The target was the DNA-binding transcriptional activator XapR from Escherichia coli.

Target sequence: MPGSGEWRQNHRTGFTSLRLHESAFLVAMPEEHHLSSFSTVPLEALRDEYFVTMPPVYTDWDFLQRVCQQVGFSPVVIREVNEPQTVLAMVSMGIGITLIADSYAQMNWPGVIFRPLKQRIPADLYCL

Starting minibinder sequence: SERRRRRRRRRRLRRRLRNFERALKYFERKLEENGDDEEVKALIAYVKAKMAEIREILRELEQ

Folding the sequences together gives this model.
Amino acid sequence: MPGSGEWRQNHRTGFTSLRLHESAFLVAMPEEHHLSSFSTVPLEALRDEYFVTMPPVYTDWDFLQRVCQQVGFSPVVIREVNEPQTVLAMVSMGIGITLIADSYAQMNWPGVIFRPLKQRIPADLYCL
Amino acid sequence: SERRRRRRRRRRLRRRLRNFERALKYFERKLEENGDDEEVKALIAYVKAKMAEIREILRELEQ
């Protein structure tokens, strides 16, 4: 992926600034999703997508909804499921997309790709 | 060409099928942990139905 080499290296925490100091929400989408053409996804590009989410212990969805509203849309949540693995399984099947803390992206669920957002949304409370 | 487009479509469908198969294994394992999980049962049924649809499309594309 052009422009994403630092991104992939940053997943495992280590010497890079992202791995050492801050975390952010990523877009998790099925491989071959039309938004996969972005290396960095504008948040407003998610306006017509269906979202799968998790309980507040994993993701403060109320906060994420407010951030989306600031760029002019309210995300449509079609399913809430109990844990990150179930969310990624559903994303891999093309049921929807999600916003997920980058620490959970390390699970590397096959059939799911992760992209940073143009608007950085902090996820520090949800780092593992 | 049409042959190239047909080949690309078959590849995408086979990839989707593999993703569904992996998800099915995950959900079946979860059902073994809690045999009364109606949400997981519904997801298993959905996945199996979609896999059957994809297999039928692939069979038709091989003609």

Every structure and binding outcome here came from computation, and none was measured in an experiment.

## Variant 1: R15K, N19H and Y26H

Three changes were made together in the binder's first helix. Arg15 had formed salt bridges with the target's Glu31 and Glu32, while Asn19 had only grazed Glu31, Ser92, Pro110 and Gly111. Tyr26 had lain against the target's Gln85, Thr86, Ala89 and Trp109, hydrogen-bonding to Thr86, including its backbone.

Versus the starting design, this variant was predicted to be the weaker binder. It could not be placed reliably on the target, and the loss could not be assigned to any single change. The starting design was kept.

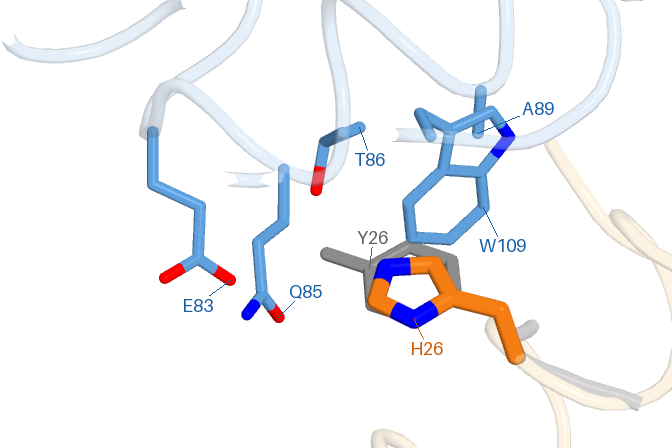
Y26H, with the old side chain in gray, the new one in orange and the target's Glu83, Gln85, Thr86, Ala89 and Trp109 in blue. Throughout, dashed lines are the polar contacts of just the one model drawn; only those that persist from model to model count as bonds in the text.

## Variant 2: F20E

Phe20, in the binder's first helix, had rested against the target's Met93. With glutamate there, predicted binding went down sharply.

No dependable model of the complex emerged. A methionine side chain offers a nonpolar surface, so a carboxylate beside it probably gave up hydrophobic contact and found no partner for its charge. Phe20 stayed.

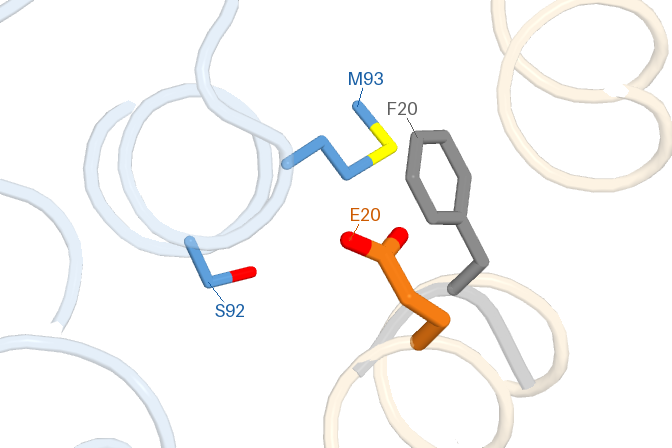
F20E beside the target's Ser92 and Met93.

## Variant 3: N19H

This change was now made alone, at the binder asparagine that had brushed the target's Glu31, Ser92, Pro110 and Gly111. Computed binding held about steady against the starting design.

His19 hydrogen-bonded to Glu31 and packed against both Glu31 and Gly111, but the binder's Arg15 lost its own packing on Glu31. The gain and the loss may have cancelled. The change was not carried forward.

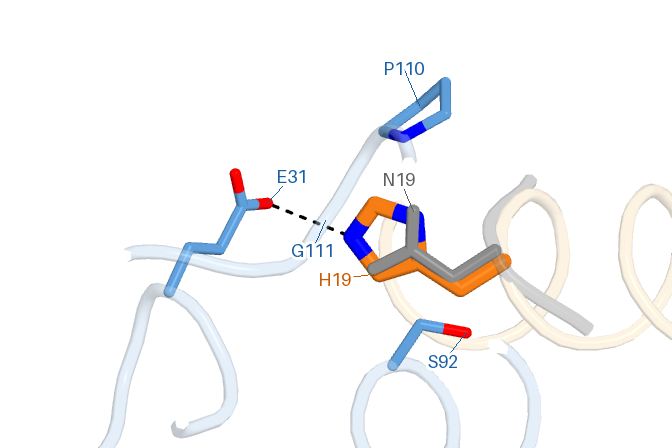
N19H near the target's Glu31, Ser92, Pro110 and Gly111.

## Variant 4: D36G

Asp36 sat in the loop between the binder's helices and had no lasting contact with the target. When D36G was introduced, the modelled complex was essentially no different in strength.

Gly36 also stayed clear of the target. Neither the lost charge nor the added flexibility seemed to matter at this distance from the interface, and the starting design remained the best so far.

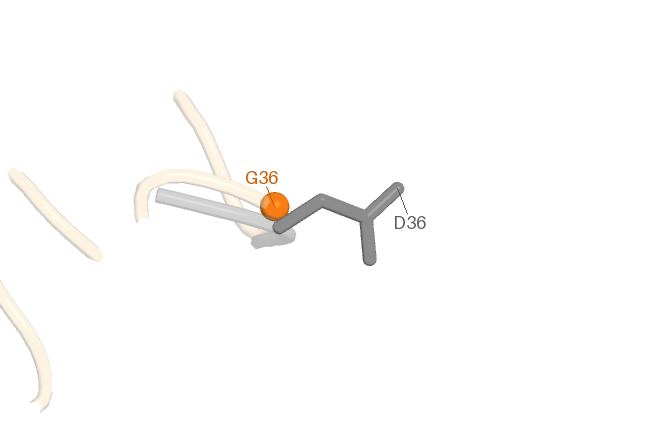
D36G, with no target residue close enough to be drawn.

## Variant 5: N19D

The binder's Asn19, lightly touching the target's Glu31 and the loop at Pro110 and Gly111, was replaced by an acid of nearly the same shape. Versus the starting design, the N19D variant was expected to bind more weakly.

Its position on the target was uncertain. Aspartate lacks the hydrogen-bond donor of asparagine and would have put a negative charge near Glu31, so repulsion was a likely cause. The change was dropped.

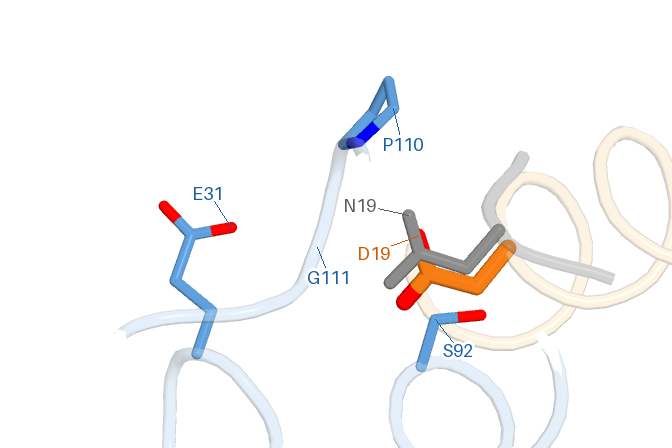
N19D with the target's Glu31, Ser92, Pro110 and Gly111.

## Variant 6: Y46R

Tyr46, in the binder's second helix, had leaned on Ile95 in a target loop. With arginine in its place, predicted binding went down.

The variant gave no trustworthy bound arrangement. A broad aromatic ring probably covered the nonpolar isoleucine better than a flexible, charged side chain could. Tyr46 was retained.

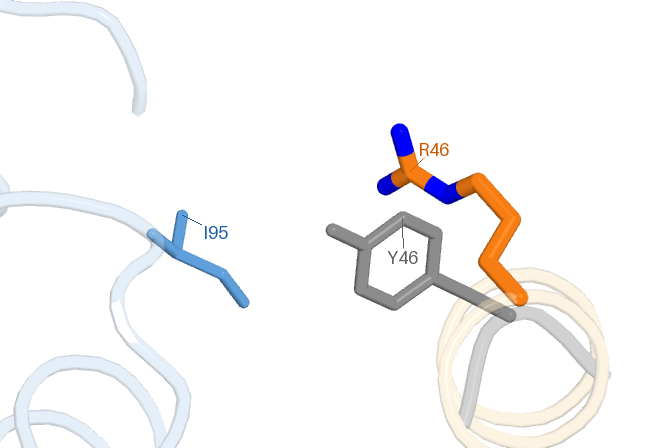
Y46R next to the target's Ile95.

## Variant 7: R15Y

The binder's Arg15 had packed against the target's Glu31 and paired with the charges of both Glu31 and Glu32. On changing it to tyrosine, computed binding deteriorated relative to the starting design.

The complex could not be modelled with confidence. Tyrosine cannot form a salt bridge, which suggested that this acidic loop was better served by a positive charge. Arg15 stayed.

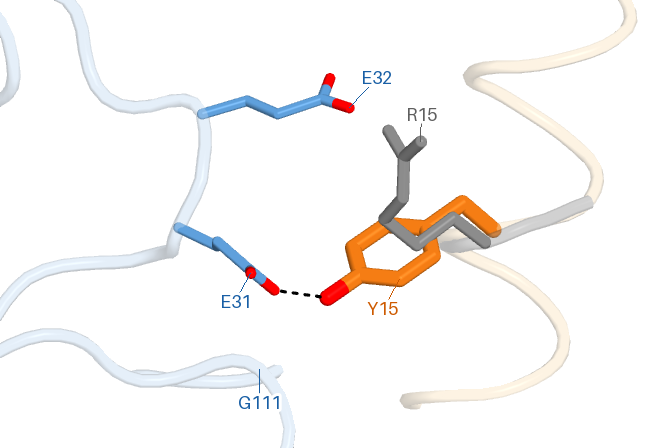
R15Y near the target's Glu31, Glu32 and Gly111.

## Variant 8: L43M

Leu43, in the binder's second helix, had been in contact with the target's Met90. When L43M was introduced, the predicted complex was tighter.

Met43 kept the contact with Met90 and also reached Ile95. The longer, unbranched side chain probably fitted across more of this hydrophobic patch without bringing in a charge. This variant became the best design so far, and the next changes were made on it.

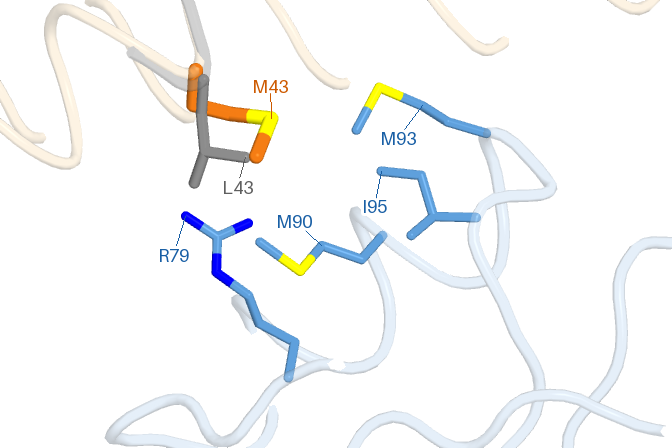
L43M among the target's Arg79, Met90, Met93 and Ile95.

## Variant 9: Y26I

The binder's Tyr26 had covered the target's Gln85, Thr86, Ala89 and Trp109 and hydrogen-bonded to Thr86. Versus the best design so far, the Y26I variant was predicted to be a much weaker binder.

No reliable placement was found. Isoleucine has neither a flat ring nor a polar group, so it probably matched this surface poorly, and it had no side-chain hydrogen bond to offer Thr86. The change was discarded.

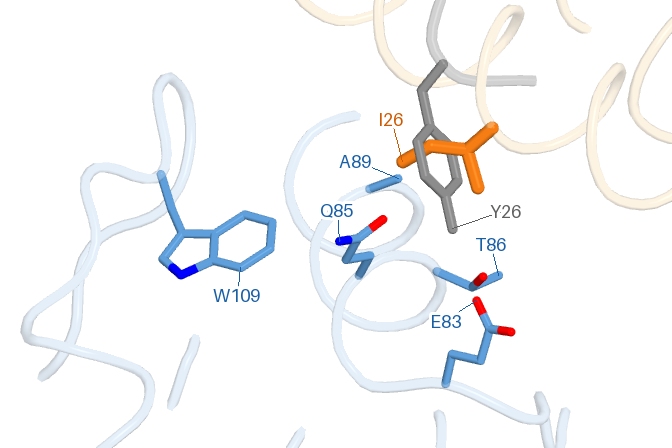
Y26I with the target's Glu83, Gln85, Thr86, Ala89 and Trp109.

## Variant 10: N19E, F20Y and Y26T

All three changes lay in the binder's first helix. In the L43M design, Asn19 had hydrogen-bonded to the target's Glu31, and Phe20 had rested on Met93. Tyr26 had retained its hydrogen bonding to Thr86 and its packing from Gln85 to Trp109.

With these changes, predicted binding fell steeply, and the bound structure was left uncertain. Glu19 may have repelled Glu31, Tyr20 may have brought a hydroxyl against a nonpolar surface, and Thr26 may have been too short to replace a ring. These effects could not be separated, and none of the changes was kept.

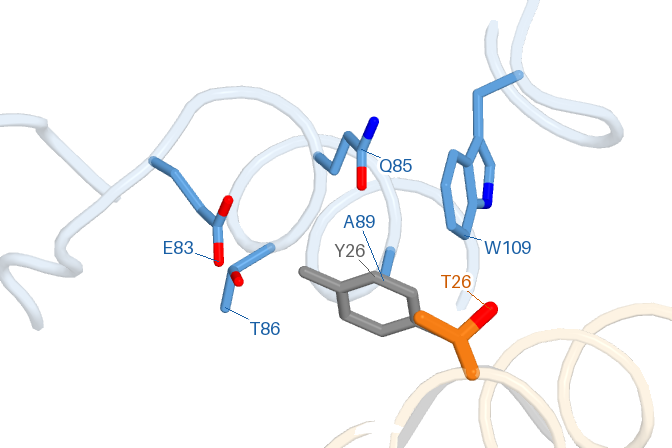
Y26T, with the variant laid onto the earlier design's pose, beside the target's Glu83, Gln85, Thr86, Ala89 and Trp109.

## Variant 11: N19H

Histidine was tried again at binder position 19, this time with Met43 present and Asn19 already hydrogen-bonded to the target's Glu31. Computed binding worsened against the best design so far.

His19 kept the hydrogen bond and packed on Glu31 and Gly111, so the contacts did not explain the decline. A change that had been neutral in the starting design was unfavorable in this one, and it was set aside.

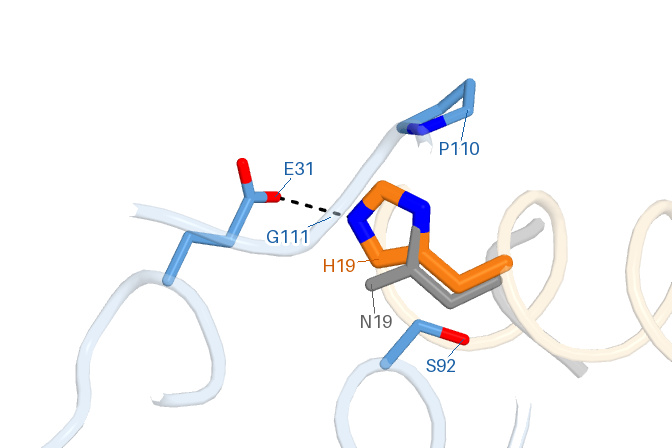
N19H alongside the target's Glu31, Ser92, Pro110 and Gly111.

## Variant 12: V47F

Val47, in the binder's second helix, had sat against the target's Met93. When V47F was introduced, the predicted complex was far weaker.

The variant had no well-defined position on the target. The binder's Phe20, Ala23 and Phe27 already surrounded Met93, and there was probably no room for another large ring, however hydrophobic. The L43M design remained the best so far.

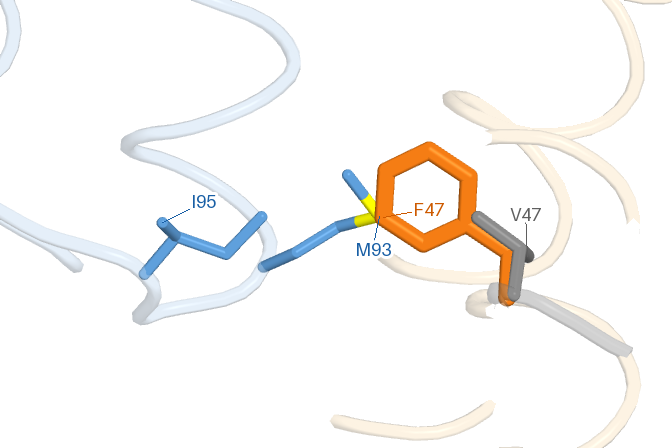
V47F, with the variant laid onto the earlier design's pose, near the target's Met93 and Ile95.

## Variant 13: N19H, Y26H and V47A

These changes spanned both binder helices. Asn19 had hydrogen-bonded to the target's Glu31, and Val47 had touched Met93. Tyr26 had packed against Gln85, Thr86, Ala89 and Trp109, with hydrogen bonding to Thr86 that included the backbone.

Versus the best design so far, this variant was predicted to be the stronger binder. His19 kept the bond to Glu31 and lay against Pro110 and Gly111. His26 preserved the tyrosine's packing and a hydrogen bond to Thr86, though not the one to the backbone. Ala47 only skimmed Met93, while the binder's Tyr46 gained contact with Met93 and its Phe27 with the target's Met90.

Smaller side chains at 26 and 47 may have let the helices settle differently against the target. No single change could be credited, particularly as both histidines had also been present in variant 1, which was predicted to bind more weakly than the start. All three changes were carried forward with Met43.

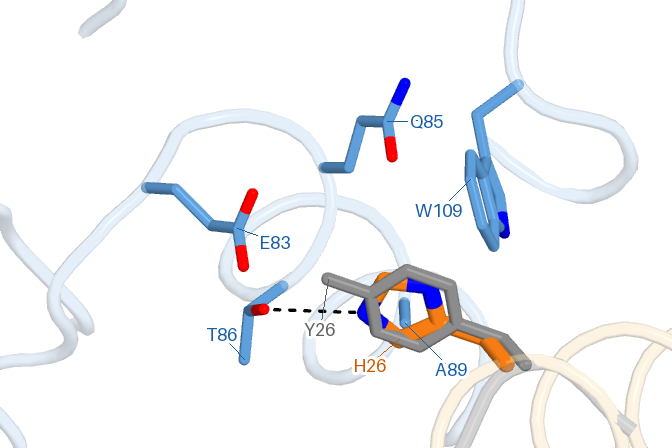
Y26H against the target's Glu83, Gln85, Thr86, Ala89 and Trp109.

## Variant 14: E39F

Glu39, in the binder's second helix, had packed against the target's Arg79 and formed a salt bridge with it. With phenylalanine there, predicted binding went up.

Phe39 still lay against Arg79 and also contacted Val81 and Met90, although the binder's Phe27 lost its contact with Met90. An exposed salt bridge often contributes little because water competes for both charges. Covering the nonpolar surface beside Arg79 was probably worth more. This variant became the best design so far.

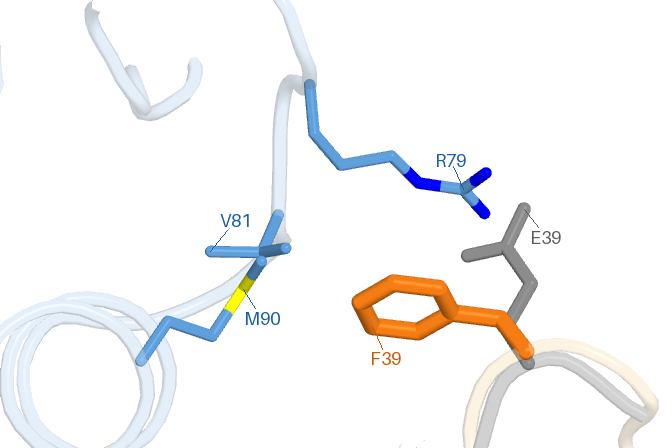
E39F with the target's Arg79, Val81 and Met90.

## Variant 15: R15K

In the E39F design, the binder's Arg15 had formed a salt bridge with the target's Glu31. With lysine substituted, computed binding stayed about level with the best design so far.

Lys15 maintained the salt bridge, though the binder's His19 lost its hydrogen bond to Glu31. Taken with R15Y, this suggested that positive charge mattered more here than the particular shape of arginine. The change was not adopted.

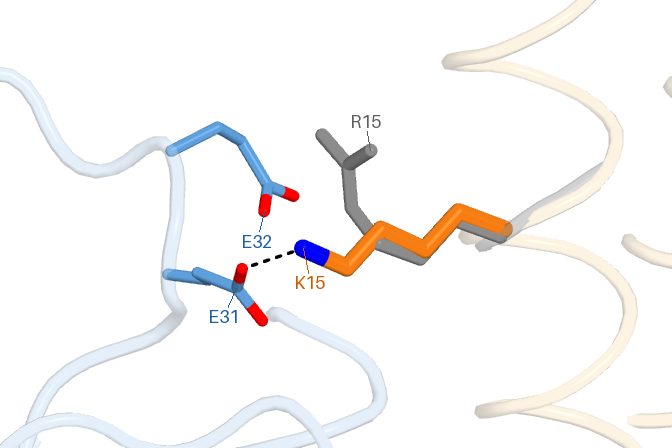
R15K facing the target's Glu31 and Glu32.

## Variant 16: R16K

Arg16, in the binder's first helix, had made only glancing contact with the target's Glu32. When R16K was introduced, the predicted complex was about as tight as before.

Lys16 had no persistent target contact. The charge was conserved and the old contact had been marginal, so there was probably little to lose. Arg16 was kept.

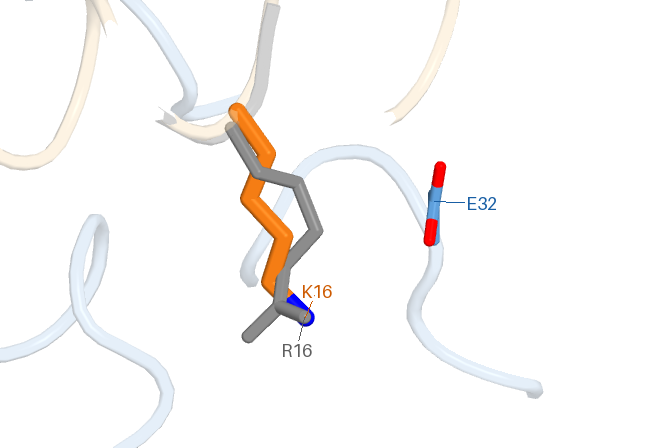
R16K near the target's Glu32.

## The final design and what the target favored

The best design overall was variant 14, carrying N19H, Y26H, E39F, L43M and V47A. It was predicted to bind far better than the starting design, and its interface was modelled with confidence.

Final sequence: SERRRRRRRRRRLRRRLRHFERALKHFERKLEENGDDEFVKAMIAYAKAKMAEIREILRELEQ

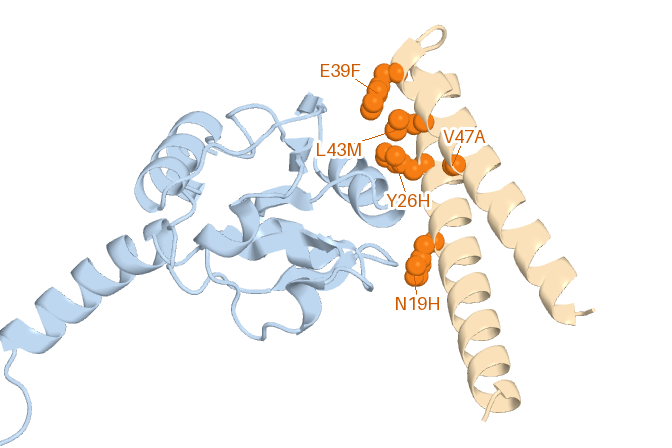
The final complex, with the target in pale blue, the binder in pale orange and the side chains that differ from the start as orange spheres.

The predictions favored hydrophobic coverage of the target's Ala89, Met90, Met93 and Ile95. Binder residues Phe20, Ala23, Phe27 and Tyr46 gathered around Met93, while flexible Met43 spanned Met90 and Ile95. Aromatic Phe39 extended the coverage to Arg79 and Val81 and was preferred to a salt-bridging glutamate. Position 47 suited a small side chain, valine or, alongside other changes, alanine.

At binder position 26, the predictions favored a ring able to hydrogen-bond to the target's Thr86 while lying against Gln85, Ala89 and Trp109, either tyrosine or, in the right combination, histidine. The target's Glu31 was well matched by arginine or lysine at 15 and a hydrogen-bond donor at 19, where the value of histidine depended on the rest of the design. The binder's Lys30 paired with the target's Glu83 and its Arg22 rested on Trp109 and Pro110, though neither was varied. The changes tried at 16 and 36 made little difference.

The predictions argued against an acid at binder position 19, losing the positive charge at 15, placing the charged residues tried at 20 and 46 on the hydrophobic patch, putting a branched side chain in place of the ring at 26, and adding bulk at 47.